# Editing a minibinder against a HEPN-like nuclease

The target was a MAE_28990/MAE_18760 family HEPN-like nuclease from Cyanophyceae.

Target sequence: MSIQTLEDLNKTLATDIAWRKKALSEIKTLIELKNVSPQRHNVCIRSGICILYAHWEGFVKLTGNSYVEYIRTKRLRYGQLSSNIG

Starting binder: QAEEVRLRFDREVDRLMDAIARIAREALKDHDDKKRREKVSDIVDDFETYMENFKAILQEMAEEADD

The predicted pose of the binder on its target:
Amino acid sequence: MSIQTLEDLNKTLATDIAWRKKALSEIKTLIELKNVSPQRHNVCIRSGICILYAHWEGFVKLTGNSYVEYIRTKRLRYGQLSSNIG
Amino acid sequence: QAEEVRLRFDREVDRLMDAIARIAREALKDHDDKKRREKVSDIVDDFETYMENFKAILQEMAEEADD
């Protein structure tokens, strides 16, 4: 998707952060579960850590790609304005 | 210019990700379940804060590029 304005960039990031915050809340719930066996609790902790790492990687990639796309789109807009041939 | 900013951004993010990953791995090796749980919960809280801070920094960088 094209990210053309600062508002587009902000909305893209805010939307992803909101989604990830909800997912992180689920991870906290998972690792704080009560009335589970020690073995099941260990699986929950390990799974939570893996999911957390994946979210960090995904967020970093989204933010980096979103910023670069904004810069690329901005450069294209300036190029269109300055490429008057007529 | 966009490529340079992208590379610097990736580098800083990789450093933070490595630090978080190390702490997470240490939590997995901790024999005390209570300490392990606390370390993971703390990392989750830190991660939420990092996301908001990164967004703010990225917005500032984008605003500077607009000038």
């Amino acid at each position: 998707m094209s990210i053309q304005t600062l508002e587009d960039l902000n909305k893209t990031l805010a939307t992803d952060i909101a989604w990830r915050k909800k997912a992180l809340s689920e991870i906290k719930t998972l690792i704080e579960l009560k009335n589970v066996s020690p073995q099941r609790h260990n699986v929950c902790i390990r799974s939570g850590i893996c999911i957390l790492y994946a979210h960090w990687e995904g967020f970093v990639k989204l933010t980096g790609n979103s910023y670069v796309e904004y810069i690329r789109t901005k450069r294209l807009r300036y190029g269109q304005l300055s490429s008057n041939i007529g | 210019q966009a490529e340079e900013v992208r590379l610097r951004f990736d580098r800083e993010v990789d450093r933070l990700m490595d630090a978080i990953a190390r702490i997470a791995r240490e939590a997995l090796k901790d024999h005390d379940d209570k300490k392990r749980r606390e370390k993971v919960s703390d990392i989750v809280d830190d991660f939420e804060t990092y996301m908001e801070n990164f967004k703010a920094i990225l917005q500032e960088m984008a605003e500077e590029a607009d000038d």

Every structure and binding outcome described here was predicted by computation, not measured.

## 1. R6M, L28R, H31K

In the binder's first helix, L28 lay against target R46 and I49, while R6 and the loop residue H31 had no lasting contacts. The design ranked about level with the start, which was kept. R28 gave up the leucine's packing and brought a positive charge near target R46, with no evident net cost.

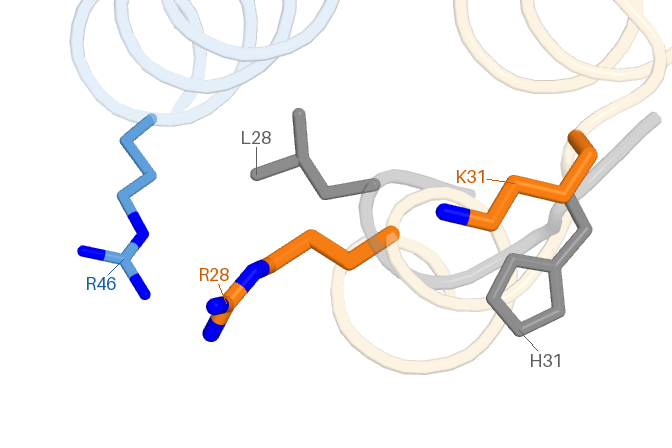
L28R and H31K are shown with target R46, with old side chains gray, new ones orange and the target blue. Throughout, dashed lines are the polar contacts of just the one model drawn; some don't hold up in repeat predictions, and the text doesn't count them.

## 2. V40D, L58V, A62R

In the second helix, V40 touched target I31, I45 and I49, L58 touched L13, T63 and Y67, and A62 touched Y67 and Y70. This design ranked far worse than the start and could not be placed reliably. Adding charges at largely nonpolar sites and shortening the leucine could each have contributed.

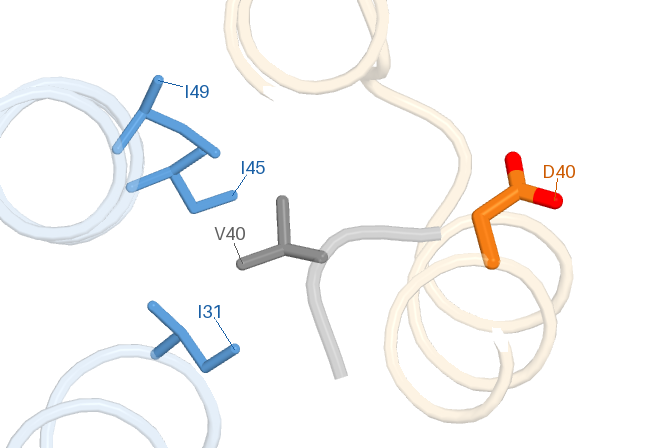
V40D is overlaid on the earlier pose beside target I31, I45 and I49.

## 3. F47A, E52K

Midway along the second helix, F47 nestled among target L24, L52, H55 and W56, while E52 touched target I17 and formed a salt bridge with K21. The edits were predicted to destabilize the complex greatly, and its geometry became uncertain. Plausibly, alanine left a cavity and lysine repelled target K21.

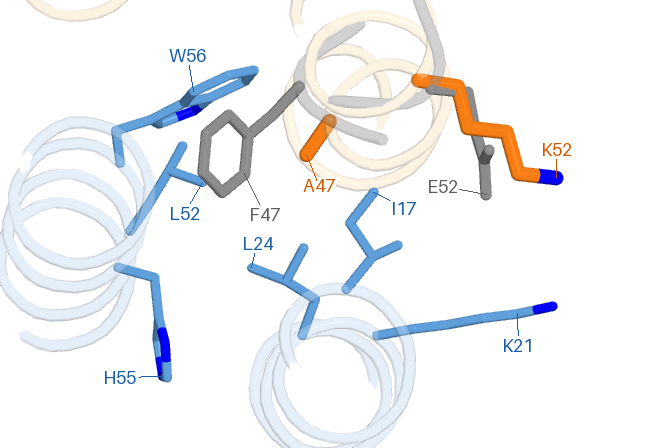
F47A and E52K appear with target K21, L24, L52, H55 and W56.

## 4. R36F, M51Y, Q59K

Along the same helix, R36 hydrogen-bonded to target N42, M51 contacted I17, R20 and F59, and Q59 touched N10. The design ranked lower than the start, with no dependable arrangement to inspect. Phenylalanine cannot make arginine's side-chain hydrogen bond, and tyrosine may have fitted less easily than flexible methionine.

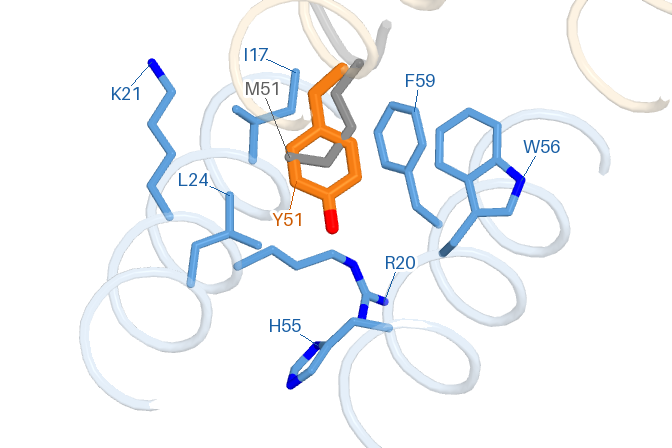
M51Y is shown among target residues including I17, R20 and F59.

## 5. R37M, A65H

Early in the second helix, R37 rested on target I31, E32 and H41; at the far end, A65 made a backbone hydrogen bond to target K74. The pair ranked worse than the start. The modelled placement was too uncertain to show why.

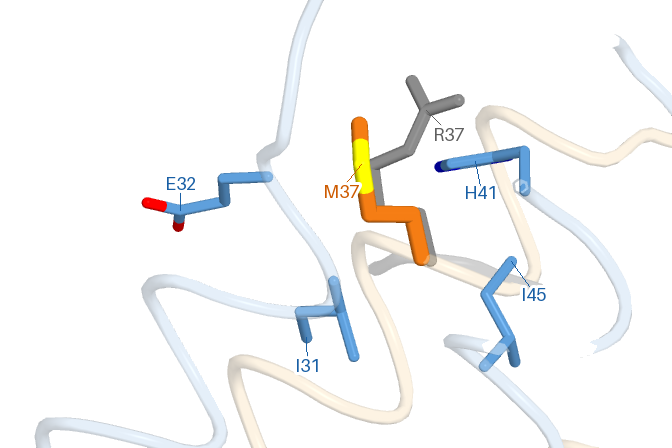
R37M appears with target I31, E32, H41 and I45.

## 6. E48D, F54Y, K55Y

On the second helix, E48 touched target K21 and F54 touched target F59. K55 lay along target L13, A14 and I17 and hydrogen-bonded to N10. These edits were predicted to destabilize the complex.

D48 gained a salt bridge to target K21 and Y54 reached T63, but Y55 lost target N10 and A14. Lysine's long nonpolar stem and polar tip may suit that mixed surface better, though it was not tested alone.

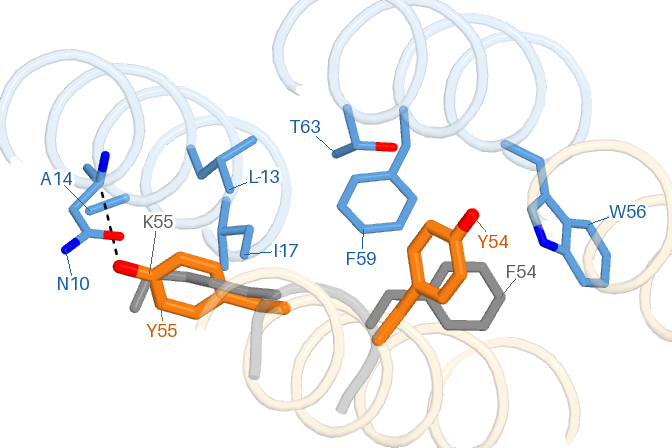
K55Y and F54Y are shown with target N10, L13, I17, F59 and T63.

## 7. V13I, L28W, R37E

In the first helix, V13 touched target V60 and L28 touched R46 and I49; in the second, R37 met target I31, E32 and H41. The ranking was essentially unchanged, so the start remained the best design so far. Binder I13 and W28 kept the same partners, and E37 lost only target H41, suggesting some tolerance at these positions.

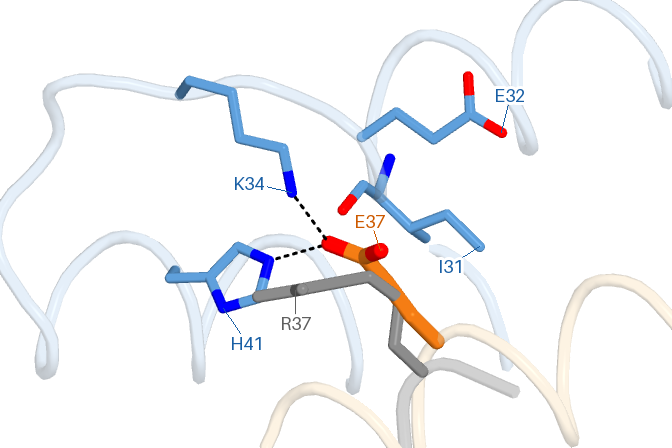
R37E is drawn beside target I31, E32, K34 and H41.

## 8. M61F, A62Q, A65P

Near the second helix's end, M61 touched target Y67, A62 touched Y67 and Y70, and A65 had its backbone bond to K74. The design ranked far lower than the start and yielded no trustworthy placement. Proline may have distorted the helix, or the larger side chains may have crowded the target's tyrosines.

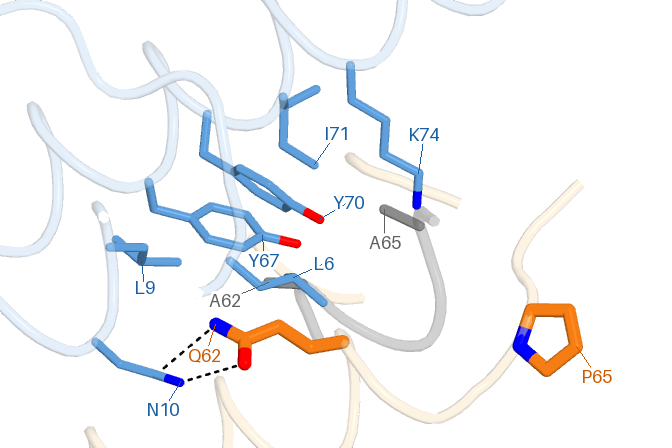
A62Q and A65P appear with target residues including Y67, Y70 and K74.

## 9. I20L, M51Q, A65D

First-helix I20 leaned on target W56, while second-helix M51 met target I17, R20 and F59, and A65 bonded to K74. The edits were predicted to destabilize the complex severely, leaving the new contacts unresolved. Polar glutamine in methionine's largely hydrophobic site was one possible cause.

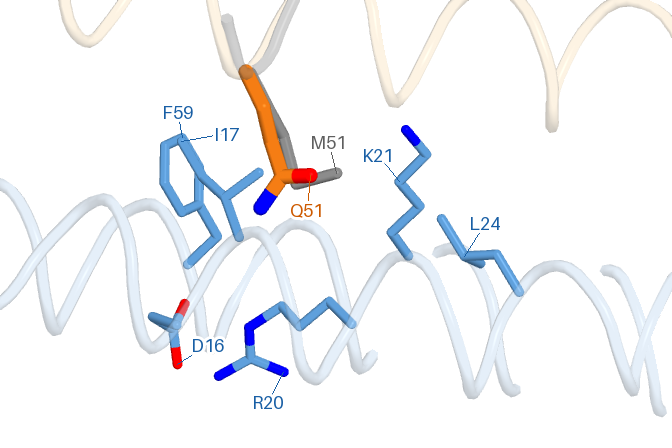
M51Q is shown with target residues including I17, R20 and F59.

## 10. V44F, E48M, D67Q

In the second helix, V44 contacted target L24, K28 and L52, and E48 touched K21; the binder's terminal D67 had no regular partner. This design ranked higher than the start and became the best design so far.

F44 retained valine's partners and added target I27, I31 and G48. M48 extended across target K21, L24 and S25, while Q67 only grazed K74. Fuller hydrophobic coverage around target L24 probably helped, although no single edit could be credited.

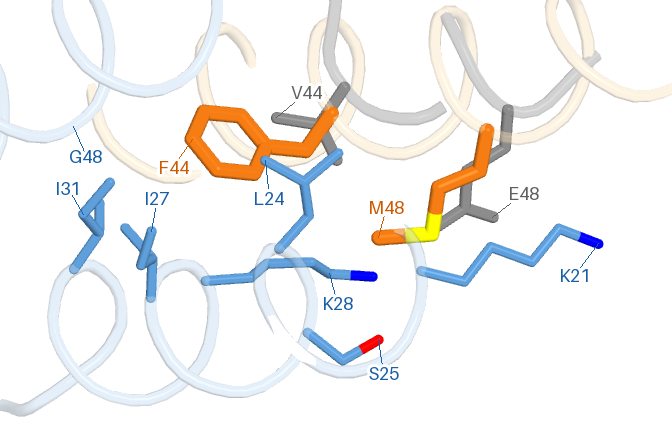
V44F and E48M appear with target K21, L24, S25, I27, K28, I31 and G48.

## 11. I20V, E52D, F54L

First-helix I20 now only brushed target L52 and Y53. In the second helix, E52 paired with target K21, and F54 lay on F59 and T63. The edits were predicted to stabilize the complex greatly relative to design 10, and all were carried forward.

V20 settled against target L52 and Y53, D52 kept the salt bridge, and L54 kept phenylalanine's partners. Binder V13 gained a backbone hydrogen bond to target W56, and I23 reached G48 and I49. The smaller side chains may together have let the helices seat more closely.

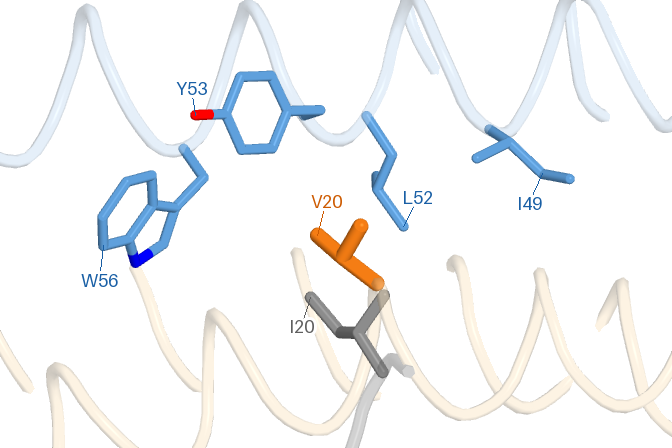
I20V is shown with target I49, L52, Y53 and W56.

## 12. M17L, D33R, Y50K

First-helix M17 rested on target Y53 and W56, whereas binder D33 in the loop and Y50 in the second helix lacked persistent contacts. The design ranked worse than design 11.

L17 kept methionine's partners, and R33 reached target P38, H41 and the backbone of V36. However, the contacts that binder V13 and I23 had just gained disappeared, perhaps outweighing those additions.

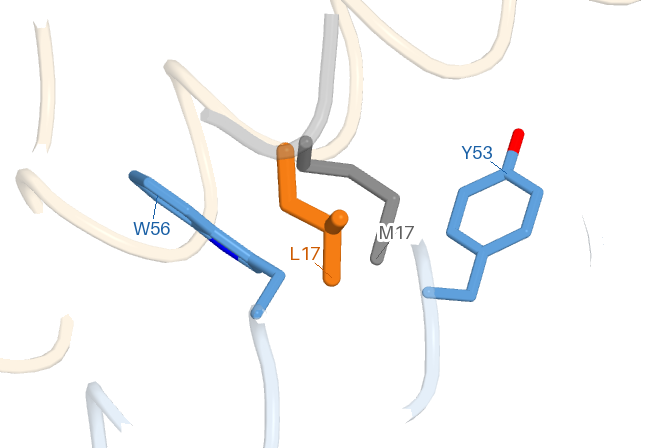
M17L is drawn beside target Y53 and W56.

## 13. F9N, D45V, A65H

First-helix F9 touched target T63. In the second helix, D45 formed a salt bridge with target K28, and A65 bonded to K74. The result ranked far lower than design 11.

N9 lost contact, V45 touched target K28 without pairing charges, and H65 traded the K74 bond for packing against target I71. Any of these losses could have mattered.

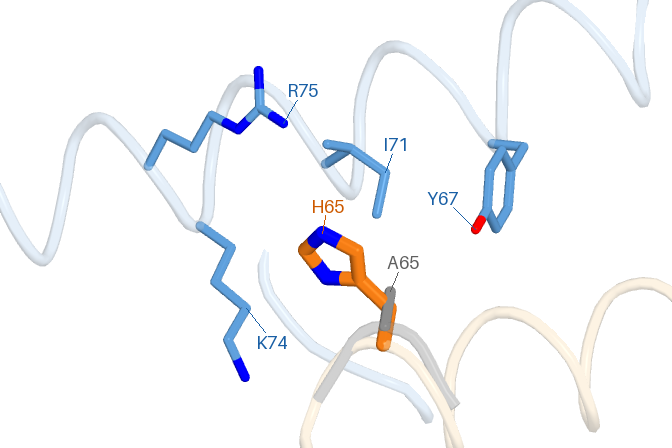
A65H appears with target Y67, I71, K74 and R75.

## 14. R15Q, M17L

In the first helix, R15 had no consistent target partner, and M17 lay against target Y53 and W56. The pair ranked far worse than design 11, still the best design so far.

L17 kept both aromatic neighbors, but binder V20 lost target L52 and Y53, and V13 lost its bond to W56. The helix may have shifted, though contacts at the edited positions did not explain why.

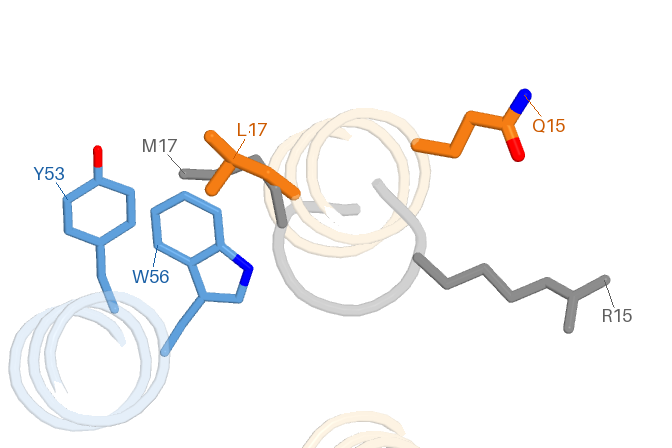
M17L and R15Q are shown with target Y53 and W56.

## 15. M17L, I23A

Also in the first helix, I23 touched target G48 and I49, while M17 again began on Y53 and W56. This design ranked better than design 11 and replaced it.

L17 kept its partners, A23 retained target I49, and binder loop residue D32 gained packing with target P38 and a hydrogen bond to H41. Alanine may have allowed the loop to approach. Since M17L also appeared in lower-ranking designs, its companion edits seemed decisive.

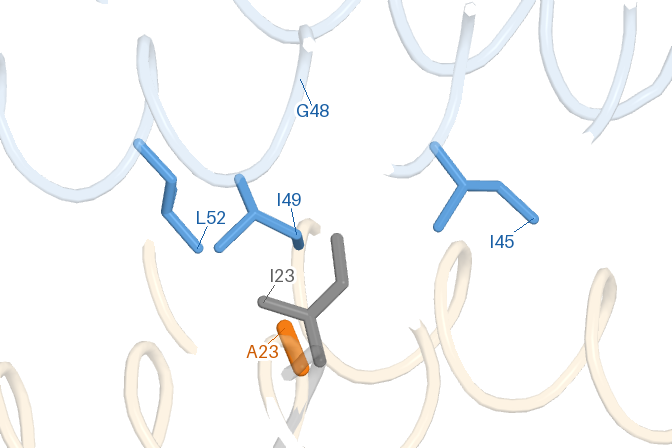
I23A appears with target I45, G48, I49 and L52.

## 16. F44S, A62L

In the second helix, F44 contacted target L24, I27, K28, G48 and L52, and A62 touched Y70. Compared with design 15, the edits were predicted to destabilize the complex strongly and were dropped.

S44 retained only target K28, and binder A23 and D32 lost their contacts, although L62 added target L6 and Y67. Emptying the phenylalanine's hydrophobic site was a likely cause, but crowding by leucine could not be excluded.

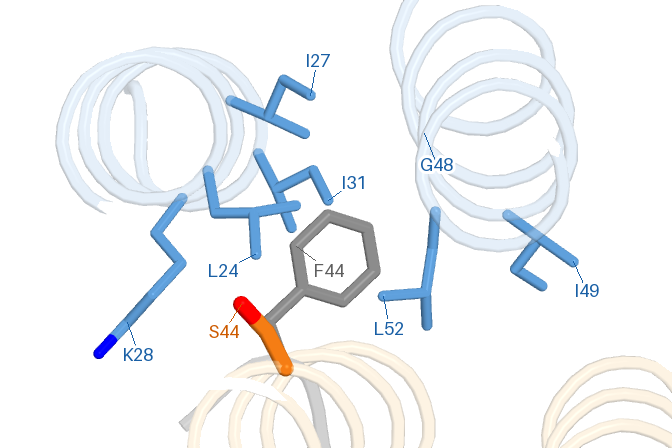
F44S is shown with target residues including L24, I27, K28 and L52.

## What the predictions favored

Design 15 was best overall and ranked far higher than the start, carrying M17L, I20V, I23A, V44F, E48M, E52D, F54L and D67Q.

Final binder: QAEEVRLRFDREVDRLLDAVARAAREALKDHDDKKRREKVSDIFDDFMTYMDNLKAILQEMAEEADQ

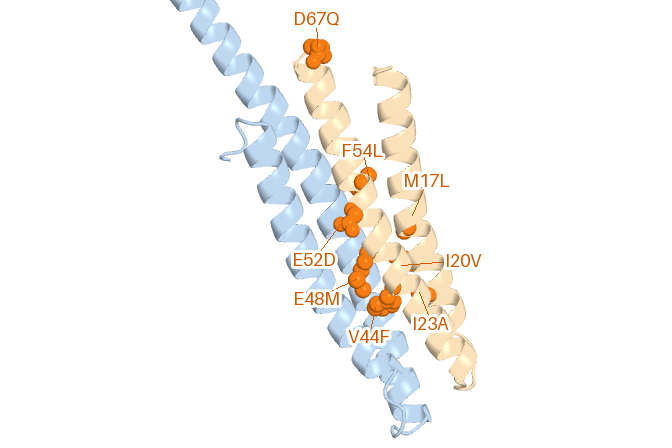
The final complex shows the target in pale blue, the binder in pale orange and the changed side chains as orange spheres.

The predictions favored a hydrophobic face on the binder's second helix: aromatic F44 and F47 around target L24 and L52, flexible M48 and M51 alongside, and L54 and L58 near target T63. On the first helix, they favored compact nonpolar residues at 13, 17, 20 and 23, facing target I49, L52, Y53 and W56.

Around this core, the favored binder offered acidic D45, D52 and D66 to target K28, K21 and K74, respectively, and hydrogen bonds from D32, R36 and K55 to target H41, N42 and N10.

Because edits came in groups, the warnings are tentative. The predictions argued against small residues at binder positions 44 and 47, charge at 40, loss of the acids at 45 and 52, and replacement of M51, A62 or A65.